Target: 3-deoxy-manno-octulosonate cytidylyltransferase, from Actinomycetes (possibly one domain of it)

Target sequence: MAATTARQTDAERRRHIAVIPCRWGASRFPGKPLALLGGKPLLWHVHQRCLEAKRLDGAIVATDDERIEAACRELGIDCIRTGEHLTGTDRVAEVAERLPADGYINVQGDEPFIAPGAIDAISEALEHLPPGTLAVNAYTELVDIAAALDSNVVKVVVAAQGDALMFSRHPIPYPKGERPKYARQLGLYGFAGHSLQRFRQLRQGPLERAEGVEMLRFIEHGHAVQMVPVTDDGVAVDTPEDLARASILLARYAEA

Starting design, an 86-residue minibinder: GYEQFLADLEKAAKKIDKAIERGQPAKLWEGLFEMAHTIKMRIDGMDDSDPDKPILKEIFAALVNAMRAVEKDPRYAEQVYDDDDR

Co-folded model of the target and the binder:
Amino acid sequence: MAATTARQTDAERRRHIAVIPCRWGASRFPGKPLALLGGKPLLWHVHQRCLEAKRLDGAIVATDDERIEAACRELGIDCIRTGEHLTGTDRVAEVAERLPADGYINVQGDEPFIAPGAIDAISEALEHLPPGTLAVNAYTELVDIAAALDSNVVKVVVAAQGDALMFSRHPIPYPKGERPKYARQLGLYGFAGHSLQRFRQLRQGPLERAEGVEMLRFIEHGHAVQMVPVTDDGVAVDTPEDLARASILLARYAEA
Amino acid sequence: GYEQFLADLEKAAKKIDKAIERGQPAKLWEGLFEMAHTIKMRIDGMDDSDPDKPILKEIFAALVNAMRAVEKDPRYAEQVYDDDDR
């Protein structure tokens, strides 16, 4: 076998893989990753969005549940069986220990309409990550004040340079003066392998525990998270009612 | 609890009244925001079977619509702060 003699520079391309953490329980919607939207499981839709992205070198579902693993096999979706984890980010960290890549993009299994262009934006941001920044995370502007007041929507306040200042289920910032432009955190994250290793080493702090927002673990330990603005407002599915709304959006999405 | 919910509503109502008296659309929006947020937090903590939940949802929607109407007031951007709130 002839050895490849040409060396490519690091600047030509970095290997990024999408990891779709899925678990059966611990939500208001047990078995949610396998719930059918338009005749296909939610995780199938998320995986399809990853396949449509242009900057990914692969996509894999990560789960501790044999039913989800079996469904992935039947659907022809790459799947890795992990241990039990309290957070999706810890599950992605286990994948990073086992599958070498330059970057890992956590695409939440409940985001069936996440734009492939948003995934590509996270991949690009990872290639240019500032020193001392451990993660990138997508966000979008909220135009509807009702969504900003919804405690199921995680709001983010972003510094002028792009760093996350805080995440909260409260409507931040407080509108003492000019009406703020409220922003929603999206379930789309990018990490280097060392960032995920650091996340595993850090303990949950009081802010993460109070808000239930995993990126607060980095912020409250003094590590930066860079926010990446995207124009597509993904629709998360947390409840069966959300699934019904997603079915309506699926019909409209197909018409576009 | 319920006593804190009522206290928060009364505080928001006083801000709304003051903003109306002074003709301050930005302050009116702030008061409506506080009231809507207080009600939403209570809605989110209620059992779905609670008969008051649908009533509070209607009030919340009305407050959001009032906020949207205030945003269209030409004077909205004129009053960001006043001396009483520094």
């Amino acid at each position: 076998m002839a050895a490849t003699t040409a060396r490519q520079t690091d600047a030509e391309r970095r290997r990024h893989i999408a990891v779709i953490p899925c678990r059966w329980g611990a939500s208001r919607f047990p078995g949610k990753p396998l719930a059918l939207l338009g005749g296909k499981p939610l995780l199938w839709h998320v995986h399809q969005r990853c396949l449509e992205a242009k900057r990914l070198d692969g996509a894999i579902v990560a789960t501790d549940d044999e039913r989800i693993e079996a469904a992935c096999r039947e659907l022809g979706i790459d799947c890795i069986r992990t241990g039990e984890h309290l957070t999706g980010t810890d599950r992605v960290a286990e994948v990073a220990e086992r599958l070498p890549a330059d970057g890992y993009i956590n695409v939440q299994g409940d985001e069936p309409f996440i734009a492939p262009g948003a995934i590509d934006a996270i991949s690009e941001a990872l290639e240019h990550l500032p020193p001392g920044t451990l993660a990138v995370n997508a966000y979008t502007e909220l135009v509807d004040i009702a969504a900003a007041l919804d405690s199921n929507v995680v709001k983010v306040v972003v510094a002028a340079q792009g760093d996350a200042l805080m995440f909260s289920r409260h409507p931040i910032p407080y509108p003492k003066g000019e009406r703020p432009k409220y922003a929603r955190q999206l379930g789309l994250y990018g990490f280097a392998g060392h960032s995920l290793q650091r996340f595993r080493q850090l303990r949950q702090g009081p802010l993460e525990r109070a808000e239930g927002v995993e990126m607060l673990r980095f912020i409250e330990h003094g590590h930066a998270v860079q926010m990446v603005p995207v124009t597509d407002d993904g629709v998360a599915v947390d409840t069966p009612e959300d699934l019904a709304r997603a079915s309506i959006l699926l019909a409209r999405y197909a018409e576009a | 609890g319920y006593e804190q919910f009522l206290a928060d509503l009364e505080k928001a109502a006083k801000k709304i009244d003051k903003a109306i008296e002074r003709g301050q659309p930005a302050k009116l929006w702030e008061g409506l925001f506080e009231m809507a947020h207080t009600i939403k937090m209570r809605i989110d903590g209620m059992d779905d079977s609670d008969p008051d939940k649908p009533i509070l949802k209607e009030i919340f929607a009305a407050l959001v619509n009032a906020m949207r109407a205030v945003e269209k007031d030409p004077r909205y951007a004129e009053q960001v702060y006043d001396d009483d709130d520094r």

Every structure and every verdict here is a prediction model's view of the interface, not a lab result.

## Candidate 1: D8->N and K40->R

The first candidate carries two mutations in the binder, D8->N in helix 1 and K40->R in helix 2, and is predicted to leave binding about unchanged. The incumbent, for now the starting design, has no pose the model trusts, and neither does the candidate. N8 gives up a negative charge while R40 keeps its positive one, but without a reliable interface neither change can be tied to a target residue. The incumbent stays.

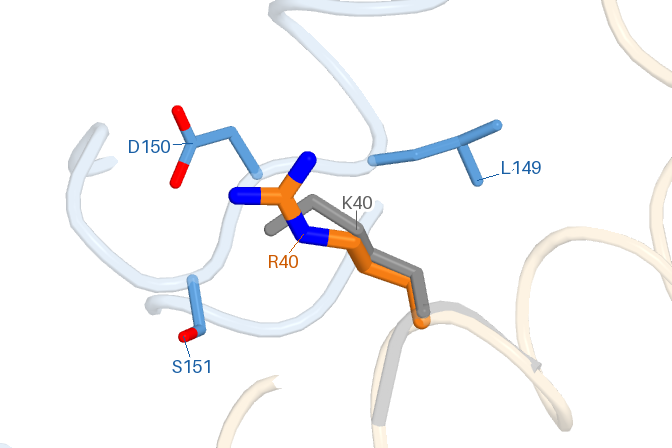
Close-up of K40->R near L149, D150 and S151 of the target, with the old side chain in gray, the new one in orange and the target's residues in blue. Here and below, any dashes link polar atoms that lie close in one sampled model; the text counts only contacts that most of the models share.

## Candidate 2: R68->E and V80->A

With R68->E in helix 3 and V80->A in helix 4, predicted binding again stays about the same. The first mutation reverses a charge and the second trims a hydrophobic side chain. Either could matter in a settled complex, but the model places neither version with confidence, so the result says little about these positions. The starting design remains the incumbent.

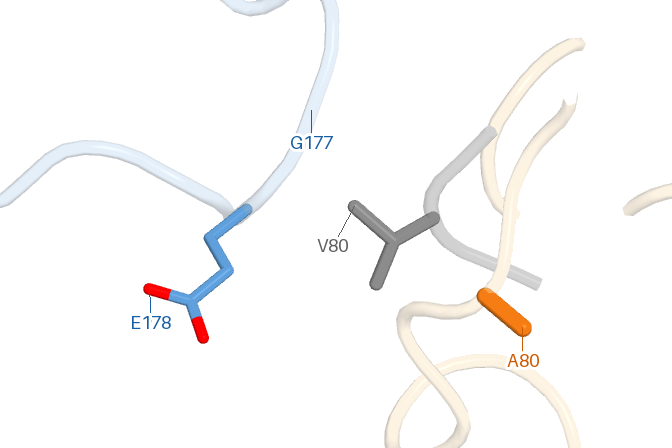
Close-up of V80->A with G177 and E178 of the target.

## Candidate 3: F33->Y and F60->Q

Mutating F33->Y in helix 2 together with F60->Q in helix 3 is predicted to impair binding. Both mutations add polarity to an aromatic or formerly aromatic position, which may suit a hydrophobic surface less well. That is only a guess, because there is no dependable pose before or after, and the pair cannot be separated. The incumbent is kept.

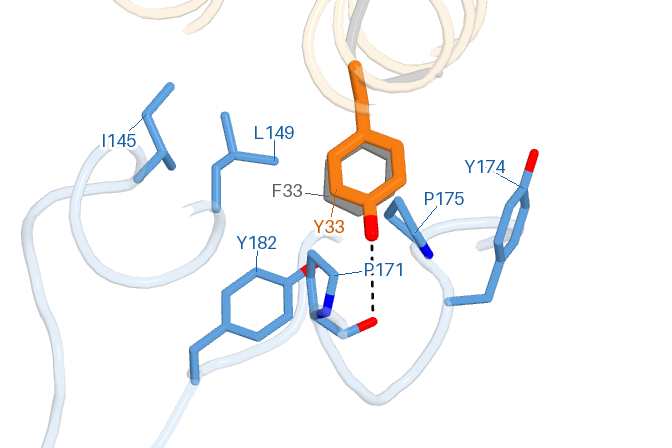
Close-up of F33->Y with I145, L149, P171, Y174, P175 and Y182 of the target.

## Candidate 4: E34->N and F60->L

This candidate combines E34->N in helix 2 with F60->L in helix 3, and the model expects binding much like the incumbent's. N34 loses the negative charge but stays polar; L60 stays hydrophobic but loses the ring. Neither protein is docked with confidence, so no contact explains the tie. The starting design is still the one to beat.

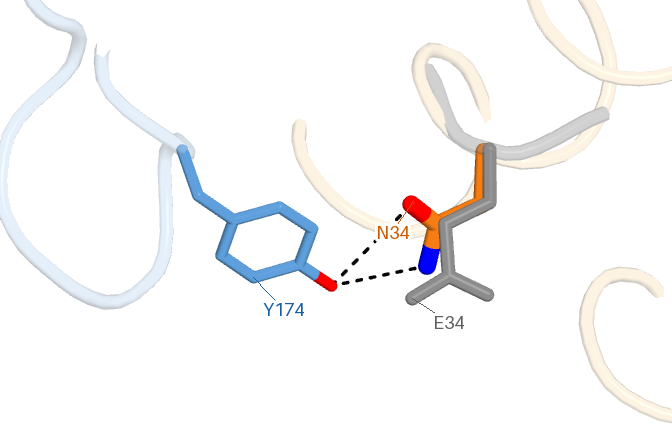
Close-up of E34->N with Y174 of the target.

## Candidate 5: K15->R and E34->K

K15->R in helix 1 and E34->K in helix 2 are predicted to make no real difference to binding. The first keeps a positive charge, while the second swaps a negative charge for a positive one. Even that reversal goes unread, since the model still finds no trustworthy placement on the target. The incumbent does not change.

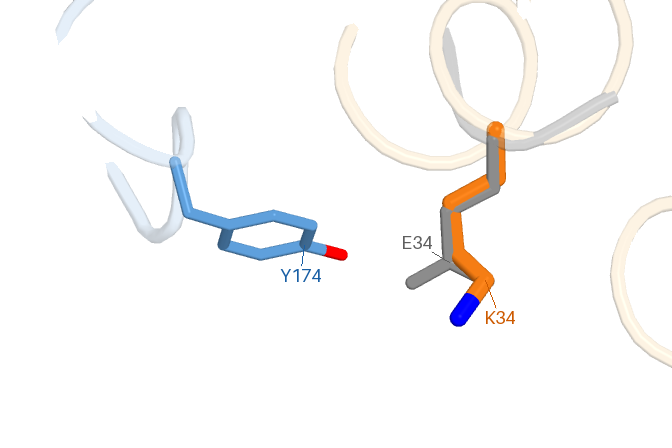
Close-up of E34->K with Y174 of the target.

## Candidate 6: P25->Q and W29->Y

P25->Q and W29->Y, both in helix 2, are together predicted to improve binding by a large margin. A confident interface now appears, in which Y29 lies against P175 and R179 of the target, while Q25 makes no lasting contact. Tyrosine's ring suits such a surface, but tryptophan has a ring too, so the contacts do not show why the change helps or which mutation matters more. This candidate becomes the incumbent, and both mutations carry forward.

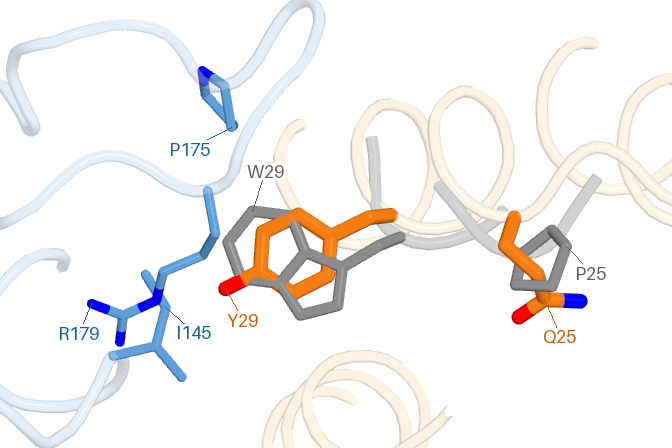
Close-up of W29->Y and P25->Q with I145, P175 and R179 of the target.

## Candidate 7: F33->M and K40->Y

Binding is predicted to be severely impaired by F33->M and K40->Y, both in helix 2. In the incumbent, F33 sits among I145, L149, P171, Y174 and P175 of the target, and K40 forms a salt bridge with D150. The candidate loses its confident pose altogether. One likely reason is that methionine lacks the aromatic ring and tyrosine the positive charge, though the pair does not show which loss counts more. The incumbent stands.

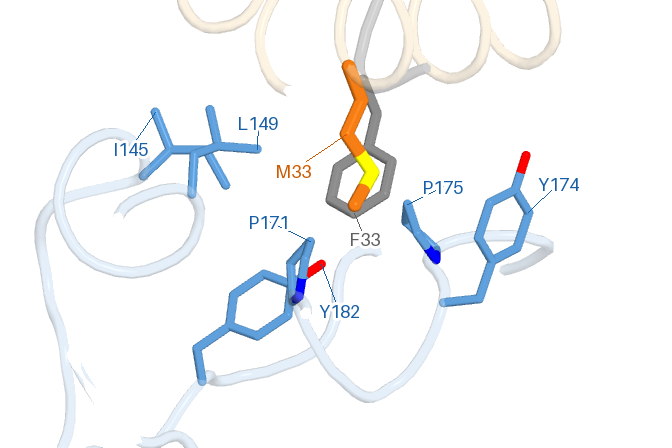
Close-up of F33->M with I145, L149, P171, Y174, P175 and Y182 of the target.

## Candidate 8: F60->Y and Y81->K

F60->Y in helix 3 and Y81->K in helix 4 are predicted to improve binding. Residue 60 touches the target's L149 both before and after, and residue 81 has no steady contact in either version. Tyrosine keeps the ring that can rest on a leucine, which may be why that contact survives, but the listed contacts do not account for the gain. The candidate takes over as incumbent with both mutations.

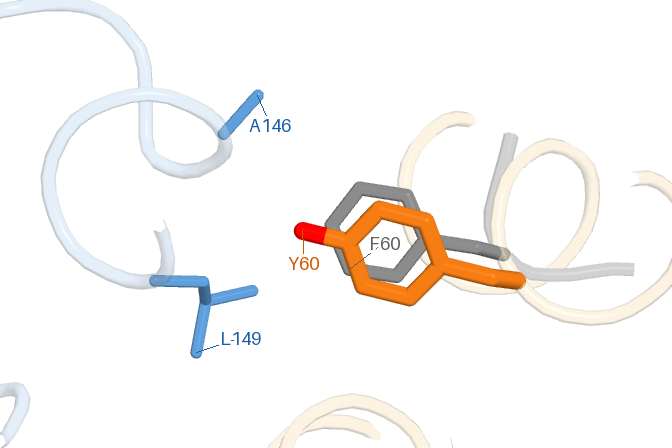
Close-up of F60->Y with A146 and L149 of the target.

## Candidate 9: M67->L and E78->Q

Another predicted improvement in binding comes with M67->L in helix 3 and E78->Q in helix 4. L67 holds the same hydrophobic contact with I145 of the target that M67 had, and residue 78 stays free of steady contacts. Elsewhere, the binder's E71 now lies against R179, an opposite charge that plausibly helps. Which mutation brings this about is unclear. Both join the incumbent.

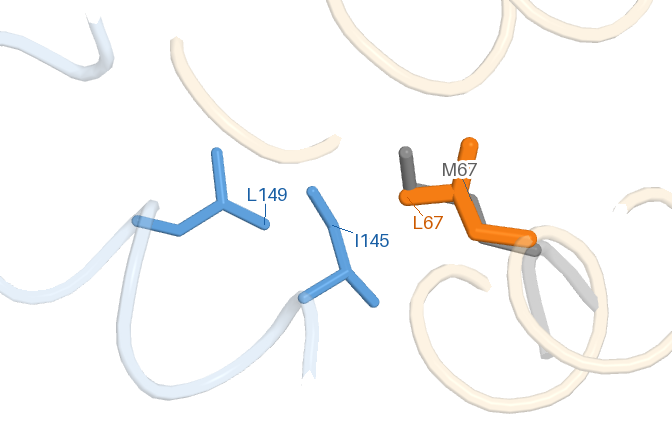
Close-up of M67->L with I145 and L149 of the target.

## Candidate 10: K15->P and Y29->A

K15->P in helix 1 and Y29->A in helix 2 are predicted to impair binding heavily. The incumbent's K15 only grazes Y174 of the target, whereas Y29 rests on P175 and R179. With the mutations, the confident pose is gone. Alanine has no ring to cover those two residues, and proline tends to disturb a helix, so either could contribute. The incumbent is retained.

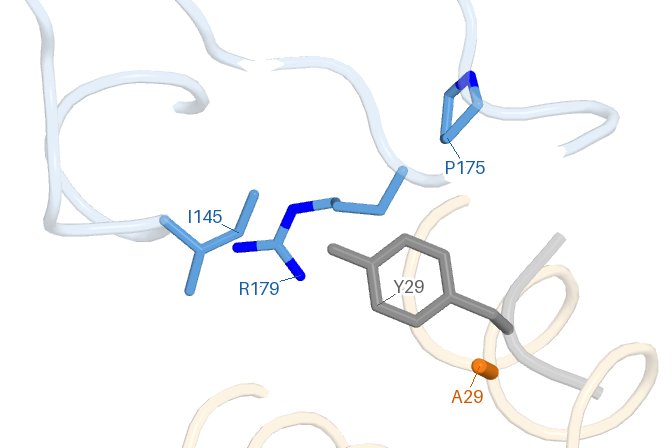
Close-up of Y29->A with I145, P175 and R179 of the target.

## Candidate 11: K15->L and E34->D

For K15->L in helix 1 with E34->D in helix 2, the model predicts binding on a par with the incumbent. K15's faint contact with the target's Y174 disappears, but D34 keeps both the hydrogen bond and the close contact that E34 makes with that same tyrosine. Aspartate is shorter but has the same acidic group, which probably explains why the contact persists. The incumbent holds its place.

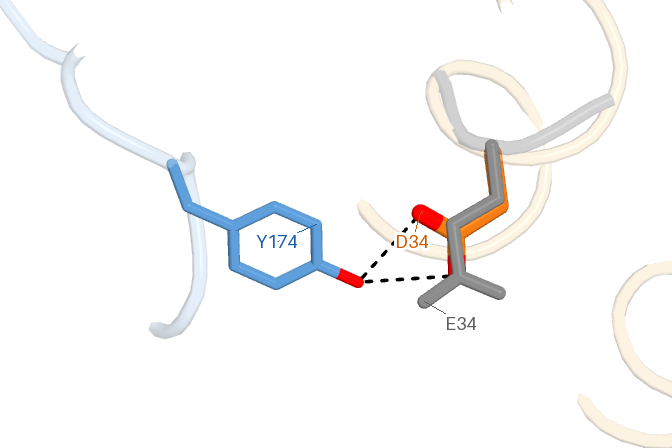
Close-up of E34->D with Y174 of the target.

## Candidate 12: E34->Q and E71->D

Swapping E34->Q in helix 2 and E71->D in helix 3 is predicted to impair binding badly. Yet Q34 still hydrogen-bonds to the target's Y174, and D71 still forms a salt bridge with R179. One new feature is unfavorable: the binder's K15 now lies near K176, a like charge. That seems a small change for so large a drop, and the contacts do not really explain it. The incumbent stays.

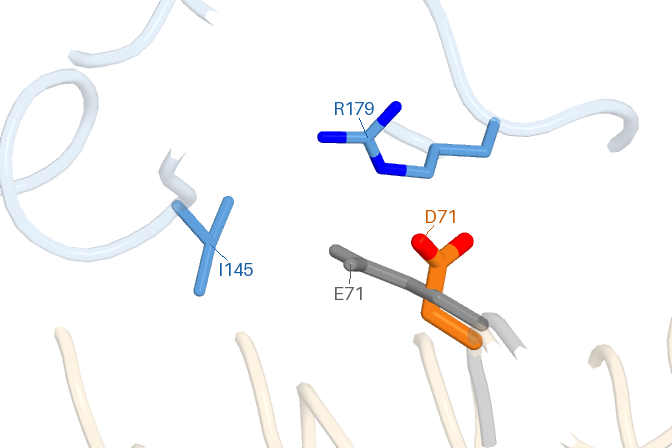
Close-up of E71->D with I145 and R179 of the target.

## Candidate 13: Y29->W and E34->M

With Y29->W and E34->M, both in helix 2, binding is predicted to be far weaker. W29 keeps P175 and R179 of the target and adds I145, so more contact at this position does not rescue the candidate. M34 still touches Y174 but loses the hydrogen bond, as expected of a nonpolar side chain. The binder's E30 also loses its salt bridge with K176, and V80 its contact with G177. The mutations cannot be judged separately, and the incumbent remains.

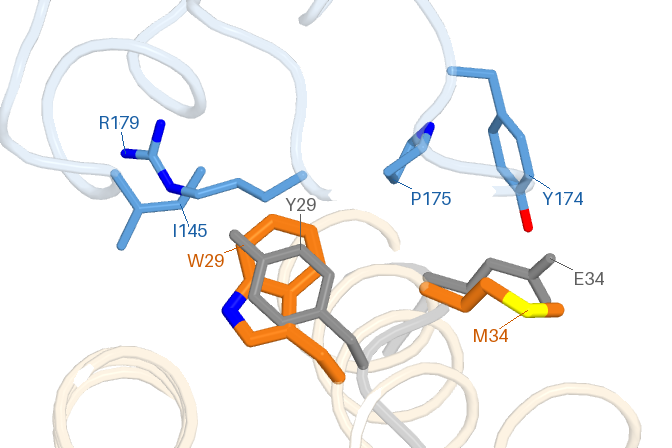
Close-up of Y29->W and E34->M with I145, Y174, P175 and R179 of the target.

## Candidate 14: E30->Y and H37->F

E30->Y and H37->F, also in helix 2, are predicted to impair binding strongly. In the incumbent, E30 hydrogen-bonds to Y174 and forms a salt bridge with K176, while H37 sits against L149, H170 and P171 of the target. The candidate has no reliable pose. Tyrosine cannot replace glutamate's negative charge beside K176, a plausible part of the loss; the share due to H37->F is unknown. The incumbent is unchanged.

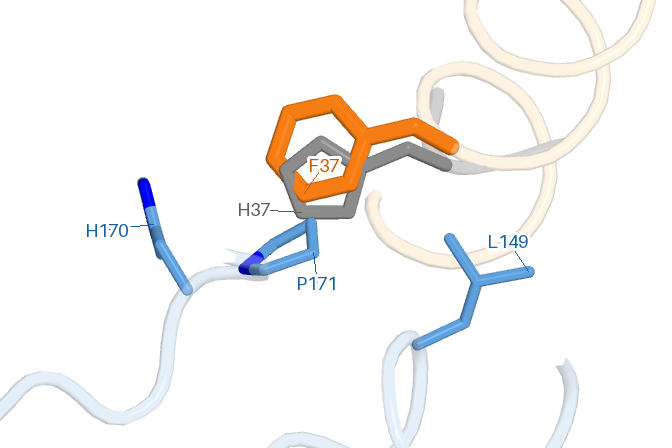
Close-up of H37->F with L149, H170 and P171 of the target.

## Candidate 15: K27->Y and F33->L

The pair K27->Y and F33->L, in helix 2, is predicted to impair binding greatly. K27 lies near the target's K176, and Y27 removes that clash of like charges but gains no steady contact. L33 still reaches I145, L149 and P175 but loses P171 and Y174, perhaps because leucine is smaller and has no ring. A new hydrogen bond from K15 to Y174 does not make up the difference. The incumbent carries on.

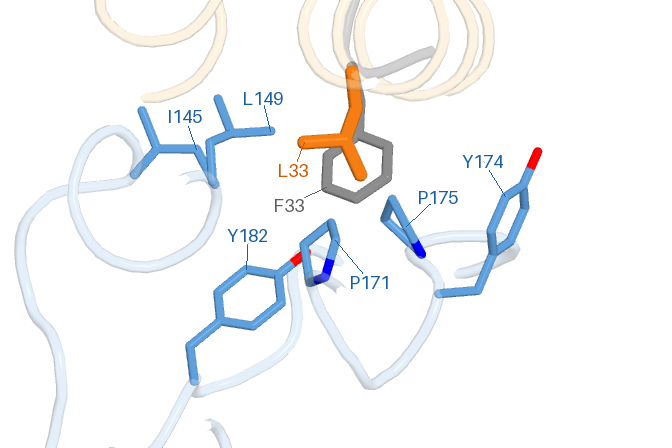
Close-up of F33->L with I145, L149, P171, Y174, P175 and Y182 of the target.

## Candidate 16: E34->P and Y76->I

E34->P in helix 2 and Y76->I in helix 4 are predicted to impair binding drastically. The incumbent's E34 hydrogen-bonds to the target's Y174, and the side chain of Y76 hydrogen-bonds to the backbone of R179 while resting against that residue. No trusted pose survives. Neither proline nor isoleucine has a side chain that can form these hydrogen bonds, and proline may also disrupt the helix. The incumbent stays in place.

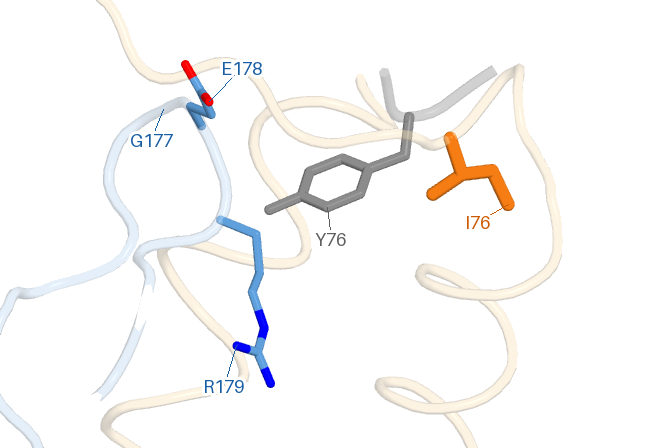
Close-up of Y76->I, laid onto the earlier design's pose, with G177, E178 and R179 of the target.

## The final design

The best design overall is the one from candidate 9, carrying P25->Q, W29->Y, F60->Y, M67->L, Y81->K and E78->Q. It is predicted to bind far better than the starting design, through an interface the model places with confidence.

Final design: GYEQFLADLEKAAKKIDKAIERGQQAKLYEGLFEMAHTIKMRIDGMDDSDPDKPILKEIYAALVNALRAVEKDPRYAQQVKDDDDR

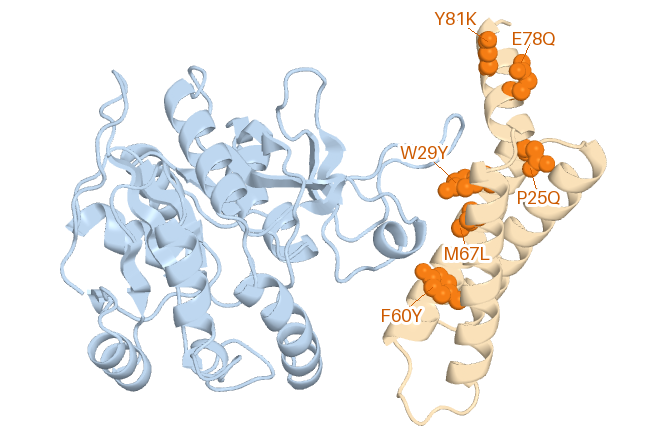
The whole final complex, with the target in pale blue, the binder in pale orange and the side chains that differ from the start as orange spheres.

## What this target wants from a binder

Helix 2 carries most of the predicted interface. At position 33 the predictions favor phenylalanine, whose ring reaches I145, L149, P171, Y174 and P175 of the target; tyrosine, methionine and leucine all appear in candidates that rank lower, though always beside a second mutation. At 29 they favor tyrosine against P175 and R179. Alanine and tryptophan both fare much worse there, again in pairs.

Acidic side chains suit the stretch around Y174 and K176. E30 meets both residues, and position 34 appears to accept aspartate as well as glutamate. Glutamine, methionine and proline at 34 come with large predicted losses, but each has a partner mutation, and the asparagine and lysine results come from a start with no trusted pose. H37 is best left alone, since its only test also changed E30.

Helices 3 and 4 complete the surface. Hydrophobic or aromatic residues at 60, 64 and 67 cover L149, A146 and I145, while R68 pairs with D144 and E71 with R179. Y76 and V80 sit over the loop from G177 to R179. Only some of these positions are tested once a confident pose exists, so the rest are observations about the final model.

The predictions advise against proline within the contacting helices, against losing the ring at 29 or 33, and against giving up acidic groups near K176 and R179. They also carry a caution: candidate 12 keeps its main contacts and still falls far behind, so a preserved contact list does not guarantee a good prediction.